Tuning a minibinder against a phospholipid/glycerol acyltransferase

This site on a phospholipid/glycerol acyltransferase posed a mixed chemical problem. Its helices offered greasy side chains, while the surrounding loops mingled nonpolar groups with charged and polar ones that are costly to bury without a partner. The structures and binding outcomes described here were all computed, and none was measured.

The target sequence was: MKVLRDSHDRPAGPWRGRQSTAASPSPSPSHDGHKAPSARGAKRAHRVGVPLMHSLWHVTQHNVANVPTEGALLMAGNHTGFLDGPLIAGVAPRPVHFLVKKEMFVGPLGPILQHGFGQIPIDRDHPDRAGIQAALAALRSGGVLGVFPEGTRSTGQFESVHNGLAYFAVATGAPVLPVACLGTAAKGRTIGSLPTPRTHLELVYGTPLTLEELSQGSEGLGRRQKIAAISEELRIRLAAHVQYAKQLTGRDN

The starting binder, 87 residues long, was: MSKKVKREIKKFLLHIPVLILYFGIGYLNFLPDYNSDGGGPFGPTRPLTPEEKELMKKAWEKFKEDFKKAIKFLYKRFIKKIKRIEQ

This is the structural model for those sequences.
Amino acid sequence: MKVLRDSHDRPAGPWRGRQSTAASPSPSPSHDGHKAPSARGAKRAHRVGVPLMHSLWHVTQHNVANVPTEGALLMAGNHTGFLDGPLIAGVAPRPVHFLVKKEMFVGPLGPILQHGFGQIPIDRDHPDRAGIQAALAALRSGGVLGVFPEGTRSTGQFESVHNGLAYFAVATGAPVLPVACLGTAAKGRTIGSLPTPRTHLELVYGTPLTLEELSQGSEGLGRRQKIAAISEELRIRLAAHVQYAKQLTGRDN
Amino acid sequence: MSKKVKREIKKFLLHIPVLILYFGIGYLNFLPDYNSDGGGPFGPTRPLTPEEKELMKKAWEKFKEDFKKAIKFLYKRFIKKIKRIEQ
């Protein structure tokens, strides 16, 4: 039984609606969950993203030297606008894989997104072991997985986080790199807007957080409680990083 | 048509599918992806409330409007380059 019995409530905020039977993953694009997503694809996304981002917007990256040059890495970003993922995928100094709703992979653009840009299809309406295993494979191959742990539309202040980031950190031992995305939300209250051309966009990288460091308050706990404790520590650290990034760049929001 | 003009046309036309794919990534990653009670990072979603559905509809319309502005900006740059080449 893979439909409504496996449904879980999401935190407060916008949620994708549940699908009864039409959301079955069978006829949609599939991925062998044991195979890592295309690193060349993610590198291609970077190669096309740099000129695109700089031709449309004014992009500045801060503390780029903090980004580990090799090894598994979880990039954890605040998420306030549609451009946050493309900005990271385009200009980060390493190829970044994101989990993308599998509905985007049906049709002729699907193979390009999955194989051409190295992105991972995920079913967000049901537990998706293949998608999770593909993300784990990317990390275990020494790749970078991008995560927006806040979930729904949020302030970008990390008022709450989901357990997914902690799950990947515990499962792989990958360090977590805080990334603050600034300027991607339109001034005011516009959800989903793209910044106007030439808007100044900024990425601020934090210091990598090791699993050992994140686990100091959760020794001896069972796996579920450990993941919850690490999620809370991540929430605190990521919130502090956003505040640091605002001070560094002189931005209020 | 000159080689330079053909190259600029090709570069401009290549922006459209790249923009569609690139912002498809951003659009989907903005929606809630991660909900877990501790079994794994992904769980089922709940139905959207009527307020949330309206918000997503407004977000999609705003995205389409802003996407057109981005294409128009690139088109204006493209036309300026063609004019310089043709003298």
């Amino acid at each position: 039984m893979k439909v409504l019995r496996d449904s879980h409530d999401r935190p407060a905020g916008p949620w994708r609606g549940r699908q009864s039977t039409a959301a079955s993953p069978s006829p949609s694009p599939s991925h062998d969950g044991h195979k890592a997503p295309s690193a060349r694809g993610a590198k291609r996304a970077h190669r096309v993203g740099v000129p695109l981002m700089h031709s449309l917007w004014h992009v500045t990256q801060h503390n780029v030297a903090n980004v580990p040059t090799e090894g598994a890495l979880l990039m954890a970003g605040n998420h306030t606008g549609f451009l946050d993922g493309p900005l990271i995928a385009g200009v980060a100094p390493r190829p970044v894989h994101f989990l993308v709703k599998k509905e985007m992979f049906v049709g002729p653009l699907g193979p390009i997104l999955q194989h051409g840009f190295g992105q991972i299809p995920i079913d967000r309406d049901h537990p998706d072991r293949a998608g999770i295993q593909a993300a784990l494979a990317a990390l275990r191959s020494g790749g970078v997985l991008g995560v927006f742990p806040e979930g729904t539309r949020s302030t970008g202040q990390f008022e709450s986080v989901h357990n997914g980031l902690a799950y990947f950190a515990v499962a792989t031992g990958a360090p977590v790199l805080p990334v603050a995305c600034l300027g991607t939300a339109a001034k005011g209250r516009t959800i989903g807007s793209l910044p106007t051309p030439r808007t100044h966009l900024e990425l601020v990288y934090g210091t990598p957080l090791t699993l050992e460091e994140l686990s100091q308050g959760s020794e001896g706990l069972g796996r579920r409680q450990k993941i919850a404790a690490i999620s809370e520590e991540l929430r605190i650290r990521l919130a502090a990083h956003v505040q640091y990034a605002k001070q560094l760049t002189g931005r209020d929001n | 048509m000159s080689k330079k003009v053909k190259r600029e046309i090709k570069k401009f036309l290549l922006h459209i599918p790249v923009l569609i794919l690139y912002f498809g990534i951003g659009y989907l990653n903005f929606l809630p992806d991660y909900n877990s009670d501790g079994g794994g990072p992904f769980g089922p979603t709940r139905p959207l409330t009527p307020e949330e559905k309206e918000l997503m509809k407004k977000a999609w319309e705003k995205f389409k409007e802003d996407f057109k502005k981005a294409i128009k900006f690139l088109y204006k740059r493209f036309i300026k380059k063609i004019k310089r080449i043709e003298q």

The binder met the target with two helices and the loop between them. Each step edited the best design so far and was compared with it.

The first step, S36N in the binder's loop, left computed binding about level. Serine had no stable partner, whereas the asparagine's backbone hydrogen-bonded to target R224. The binder also shifted, and its Y22 changed hydrogen-bond partners, so gains and losses may have cancelled. The edit was not kept.

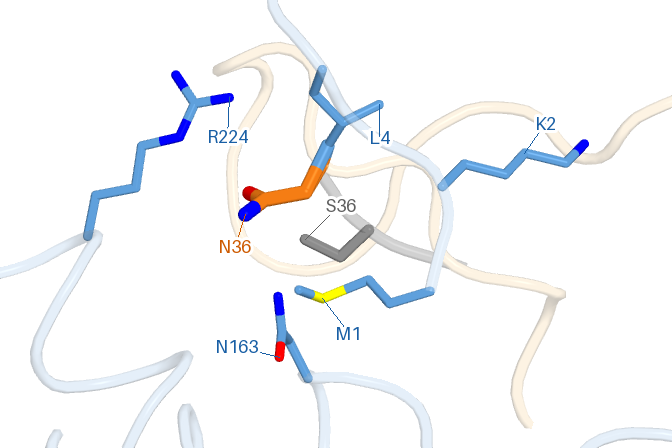
S36N is shown with target N163 and R224, with the old side chain gray, the new one orange and target residues blue. Throughout, dashed lines are the polar contacts of just the one model drawn; the text counts only contacts that most of the models share.

Y22F, in the first helix, also ranked about the same. Removing the hydroxyl ended hydrogen bonds to the backbone of target P86 and G90, but the ring still lay against both residues and target G49, L52 and M53. This suggested that the ring mattered more than its hydroxyl. Tyrosine stayed.

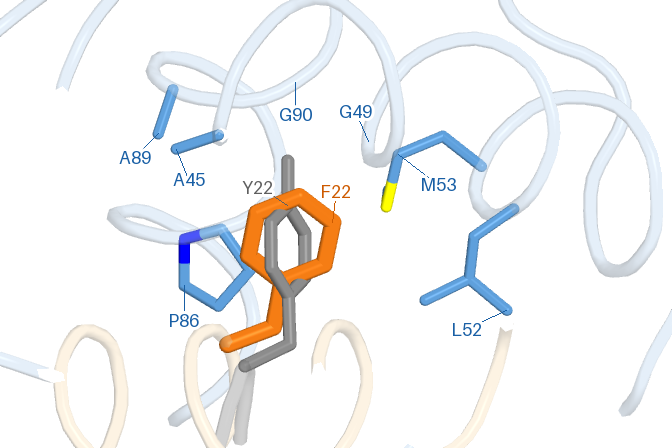
Y22F is shown among target G49, L52, M53, P86 and G90.

With A59N in the second helix, computed binding went down. Alanine had rested against target I191, and the larger, polar amide may have fitted poorly there. The variant could not be placed reliably on the target and was dropped.

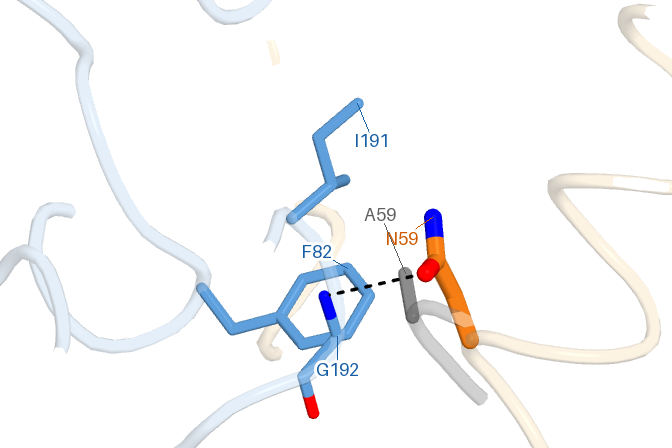
A59N is shown beside target F82, I191 and G192.

The loop edit G40F made little difference to the prediction. Glycine had only grazed target Y167, while phenylalanine reached target I132. However, binder P41 lost its own contact with that isoleucine as the binder moved, so the ring seemed to trade one contact for another. Glycine was retained.

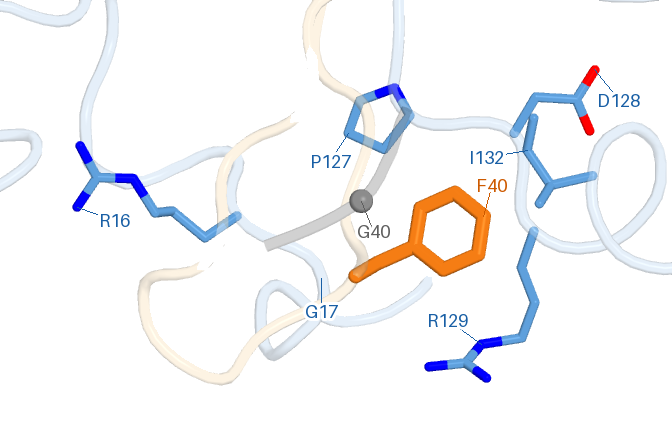
G40F is shown near target P127, R129 and I132, with the old binder overlaid on the new pose.

A59V came out behind in the prediction and was discarded. Valine is nonpolar, like the target I191 that alanine had touched, yet it too gave no dependable model of the complex. Since both polar and greasy replacements ranked lower, limited room was a plausible cause, as was alanine's stronger preference for a helix.

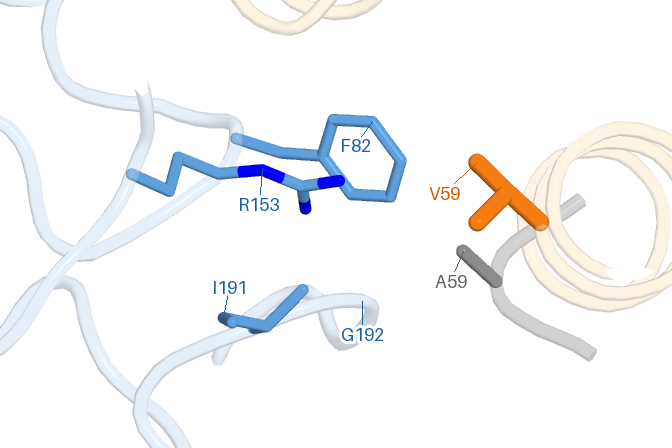
A59V is shown with target F82, R153 and I191.

P41Q, in the loop, neither raised nor lowered the ranking appreciably. Proline had touched target I132, G164, Y167 and F168, and glutamine held no lasting contact. The contacts did not explain why that loss cost so little. The starting design remained the best so far.

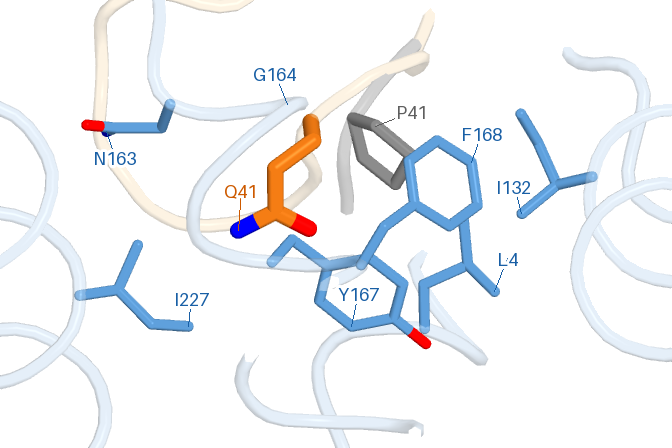
P41Q is shown with target I132, G164, Y167 and F168.

The G26L variant, altered in the first helix, was predicted to bind more weakly. Glycine had sat just within reach of target H79, F82 and P86, perhaps leaving no space for a leucine side chain. The variant's placement was too uncertain to confirm this, and glycine stayed.

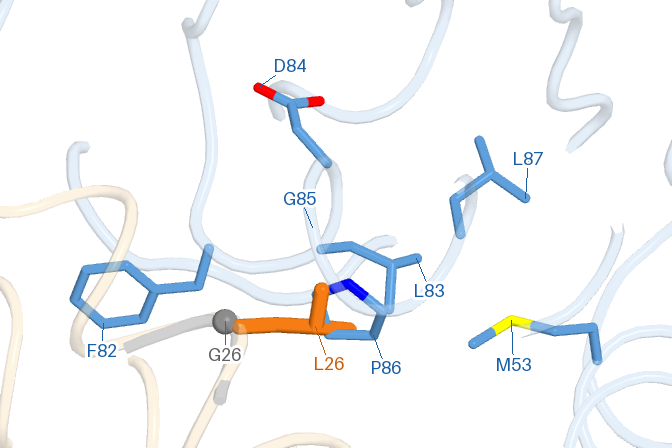
G26L is overlaid on the earlier design's pose, near target F82, L83 and P86.

F67M, in the second helix, sent computed binding sharply up. Both side chains merely brushed target L194, so local contacts did not explain the gain. The flexible methionine may have let the binder settle differently: its H15 gained a hydrogen bond to target S55 and contact with L52, and its L19 reached target L56, although some other nonpolar contacts disappeared. This became the best design so far.

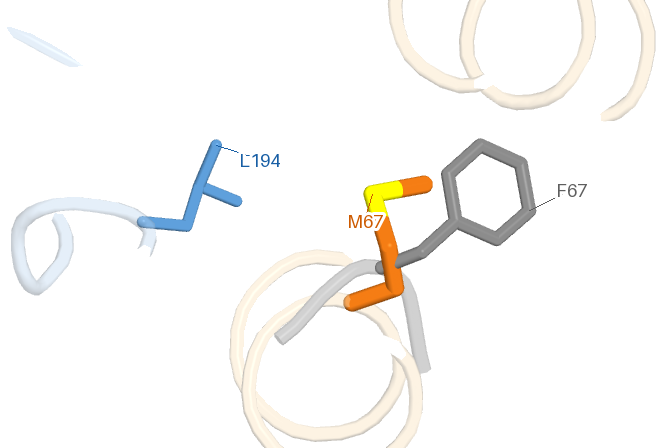
F67M is shown beside target L194.

On that background, Y22H ranked lower and was set aside. Histidine still touched target G49 and P86 and reached A45, V48 and F117, but lost target L52 and the backbone hydrogen bonds. Phenylalanine had earlier done without those bonds, so the likelier problem was a smaller, more polar ring in a greasy patch.

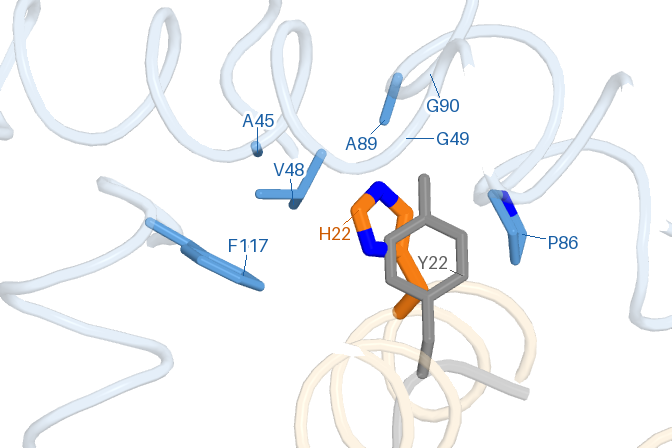
Y22H is shown among target A45, V48, G49, P86 and F117.

Computed binding also fell with the loop edit P32T. Proline had lain against target R153, whereas threonine hydrogen-bonded to target K101 and touched E103. The binder shifted, and its F23 lost target M53 and P86. Proline's rigidity may have been worth more than the new bond, and it was retained.

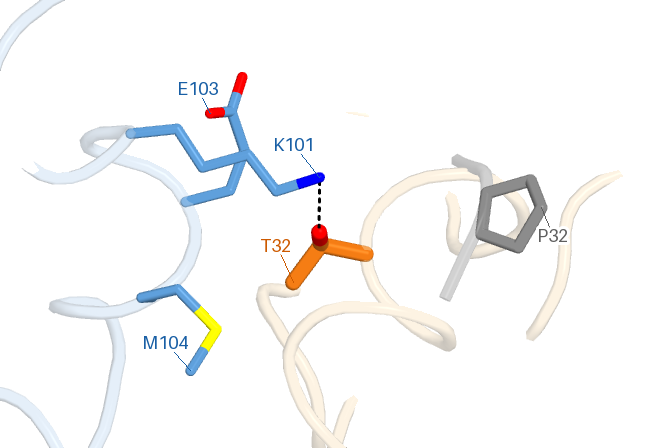
P32T is shown with target K101, E103 and M104, with the old binder overlaid on the new pose.

K62D, in the second helix, came out ahead in the prediction. Lysine had touched only target S193. Aspartate kept that contact, formed a salt bridge with target R189 and hydrogen-bonded to both the backbone and side chain of target T190. A negative charge evidently suited this arginine-bearing loop better than a positive one, and the edit was carried forward with F67M.

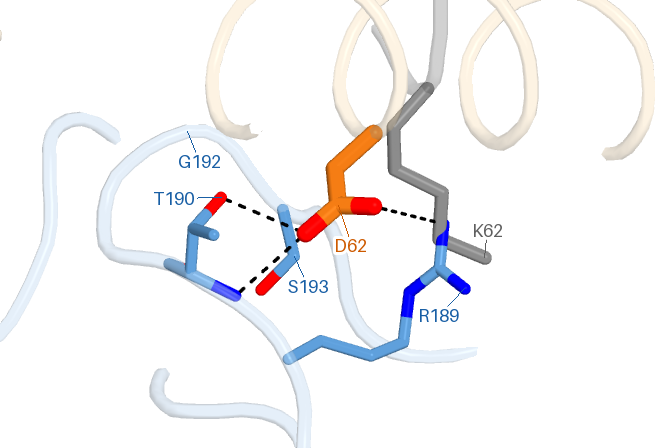
K62D is shown beside target R189, T190 and S193.

The next step paired N29A in the first helix with S36D in the loop, and the variant was predicted to bind more tightly. Alanine gave up asparagine's hydrogen bonds to target K101 and R124, kept contact with V100 and added L113. At binder position 36, serine had scarcely reached target T152, while aspartate hydrogen-bonded to it through its own backbone and made a salt bridge with target R124. The arginine thus exchanged a neutral partner for a charged one, which may have helped. Neither edit was tested alone, so the credit belonged to the pair, and both were kept.

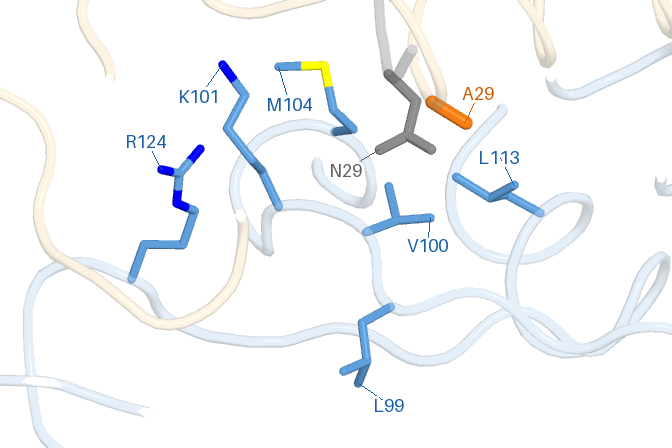
N29A is shown with target V100, K101, L113 and R124.

M67Y ranked far lower. Methionine by now sat against target L194, which tyrosine only skimmed, and in the shifted complex binder F23 lost target M53 and L56. Together with the earlier phenylalanine result, this suggested that the position suited a flexible chain better than a rigid aromatic ring. Methionine stayed.

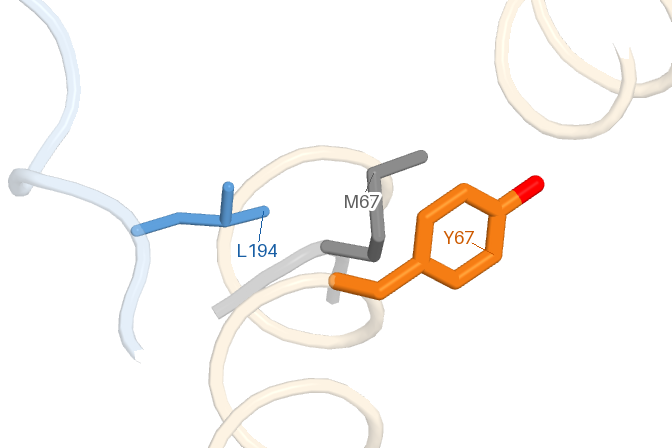
M67Y is shown beside target L194.

Combining F30P, at the end of the first helix, with P41D in the loop drove computed binding steeply down. Binder F30 had nestled against target F82, G85, P86, F98 and F148, with a hydrogen bond from its backbone to target H79. Proline, which lacks both an aromatic ring and a backbone NH, preserved none of this. Binder P41 had only faint contacts by then, and aspartate made no stable ones. F30P was the likelier culprit, though this step could not separate the edits, and both were dropped.

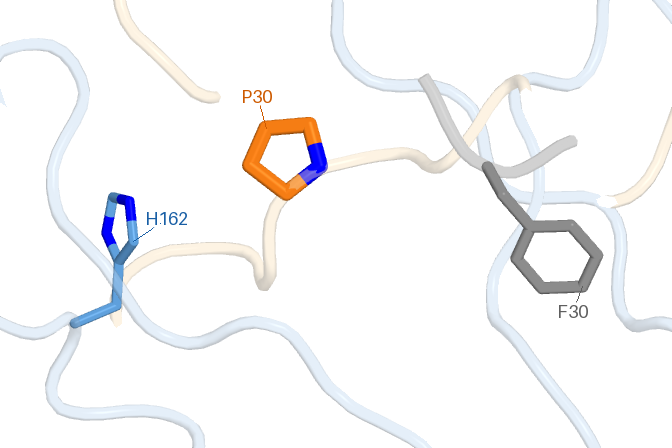
F30P is shown with target H162, with the old binder overlaid on the new pose.

F23W, in the first helix, came out far behind in the prediction. Phenylalanine had spanned target M53, L56, W57, L83 and P86. Tryptophan kept only L56 and W57 of these and added target L52, suggesting that its larger ring could not fit the same space. The edit was rejected.

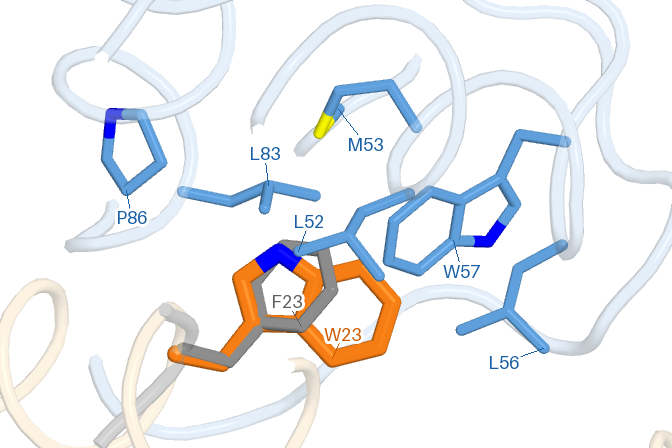
F23W is shown among target L52, M53, L56, W57, L83 and P86.

The best design overall carried N29A, S36D, K62D and F67M. It ranked far higher than the start, and its interface was modelled with confidence.

Its sequence was: MSKKVKREIKKFLLHIPVLILYFGIGYLAFLPDYNDDGGGPFGPTRPLTPEEKELMKKAWEDFKEDMKKAIKFLYKRFIKKIKRIEQ

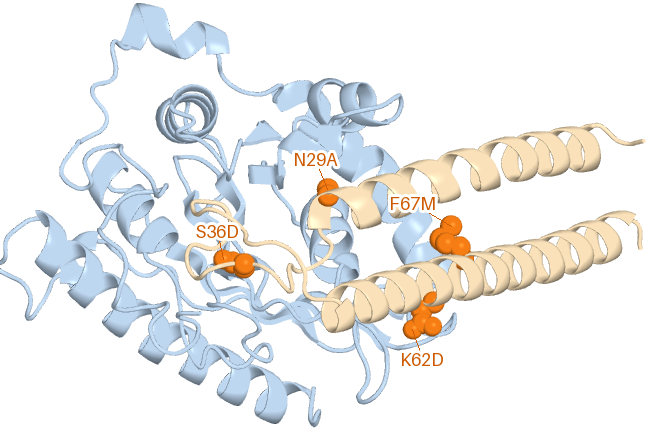
The final complex is shown with the target pale blue, the binder pale orange and side chains that differ from the start as orange spheres.

The predictions favored a largely nonpolar first helix, with binder L19 against target L52 and L56, and binder I25 against target L109, I112, L113 and F117. Aromatic rings at binder positions 22, 23 and 30 gathered around target P86, with tyrosine or phenylalanine suiting 22 and phenylalanine retained at the other two. Binder F42 covered another greasy patch around target I132 and F168. Binder positions 26 and 59 fared best small, and 67 with flexible methionine.

Around that core, the predictions favored acidic side chains facing the target's basic ones: binder D62 and D66 along the target loop bearing R189 and T190, and binder D33 and D36 near target R124, with D36 supported only in combination with A29. They argued against enlarging binder positions 23, 26 or 59, placing histidine at 22 or an aromatic ring at 67, exchanging proline for threonine at 32, or combining proline at 30 with aspartate at 41.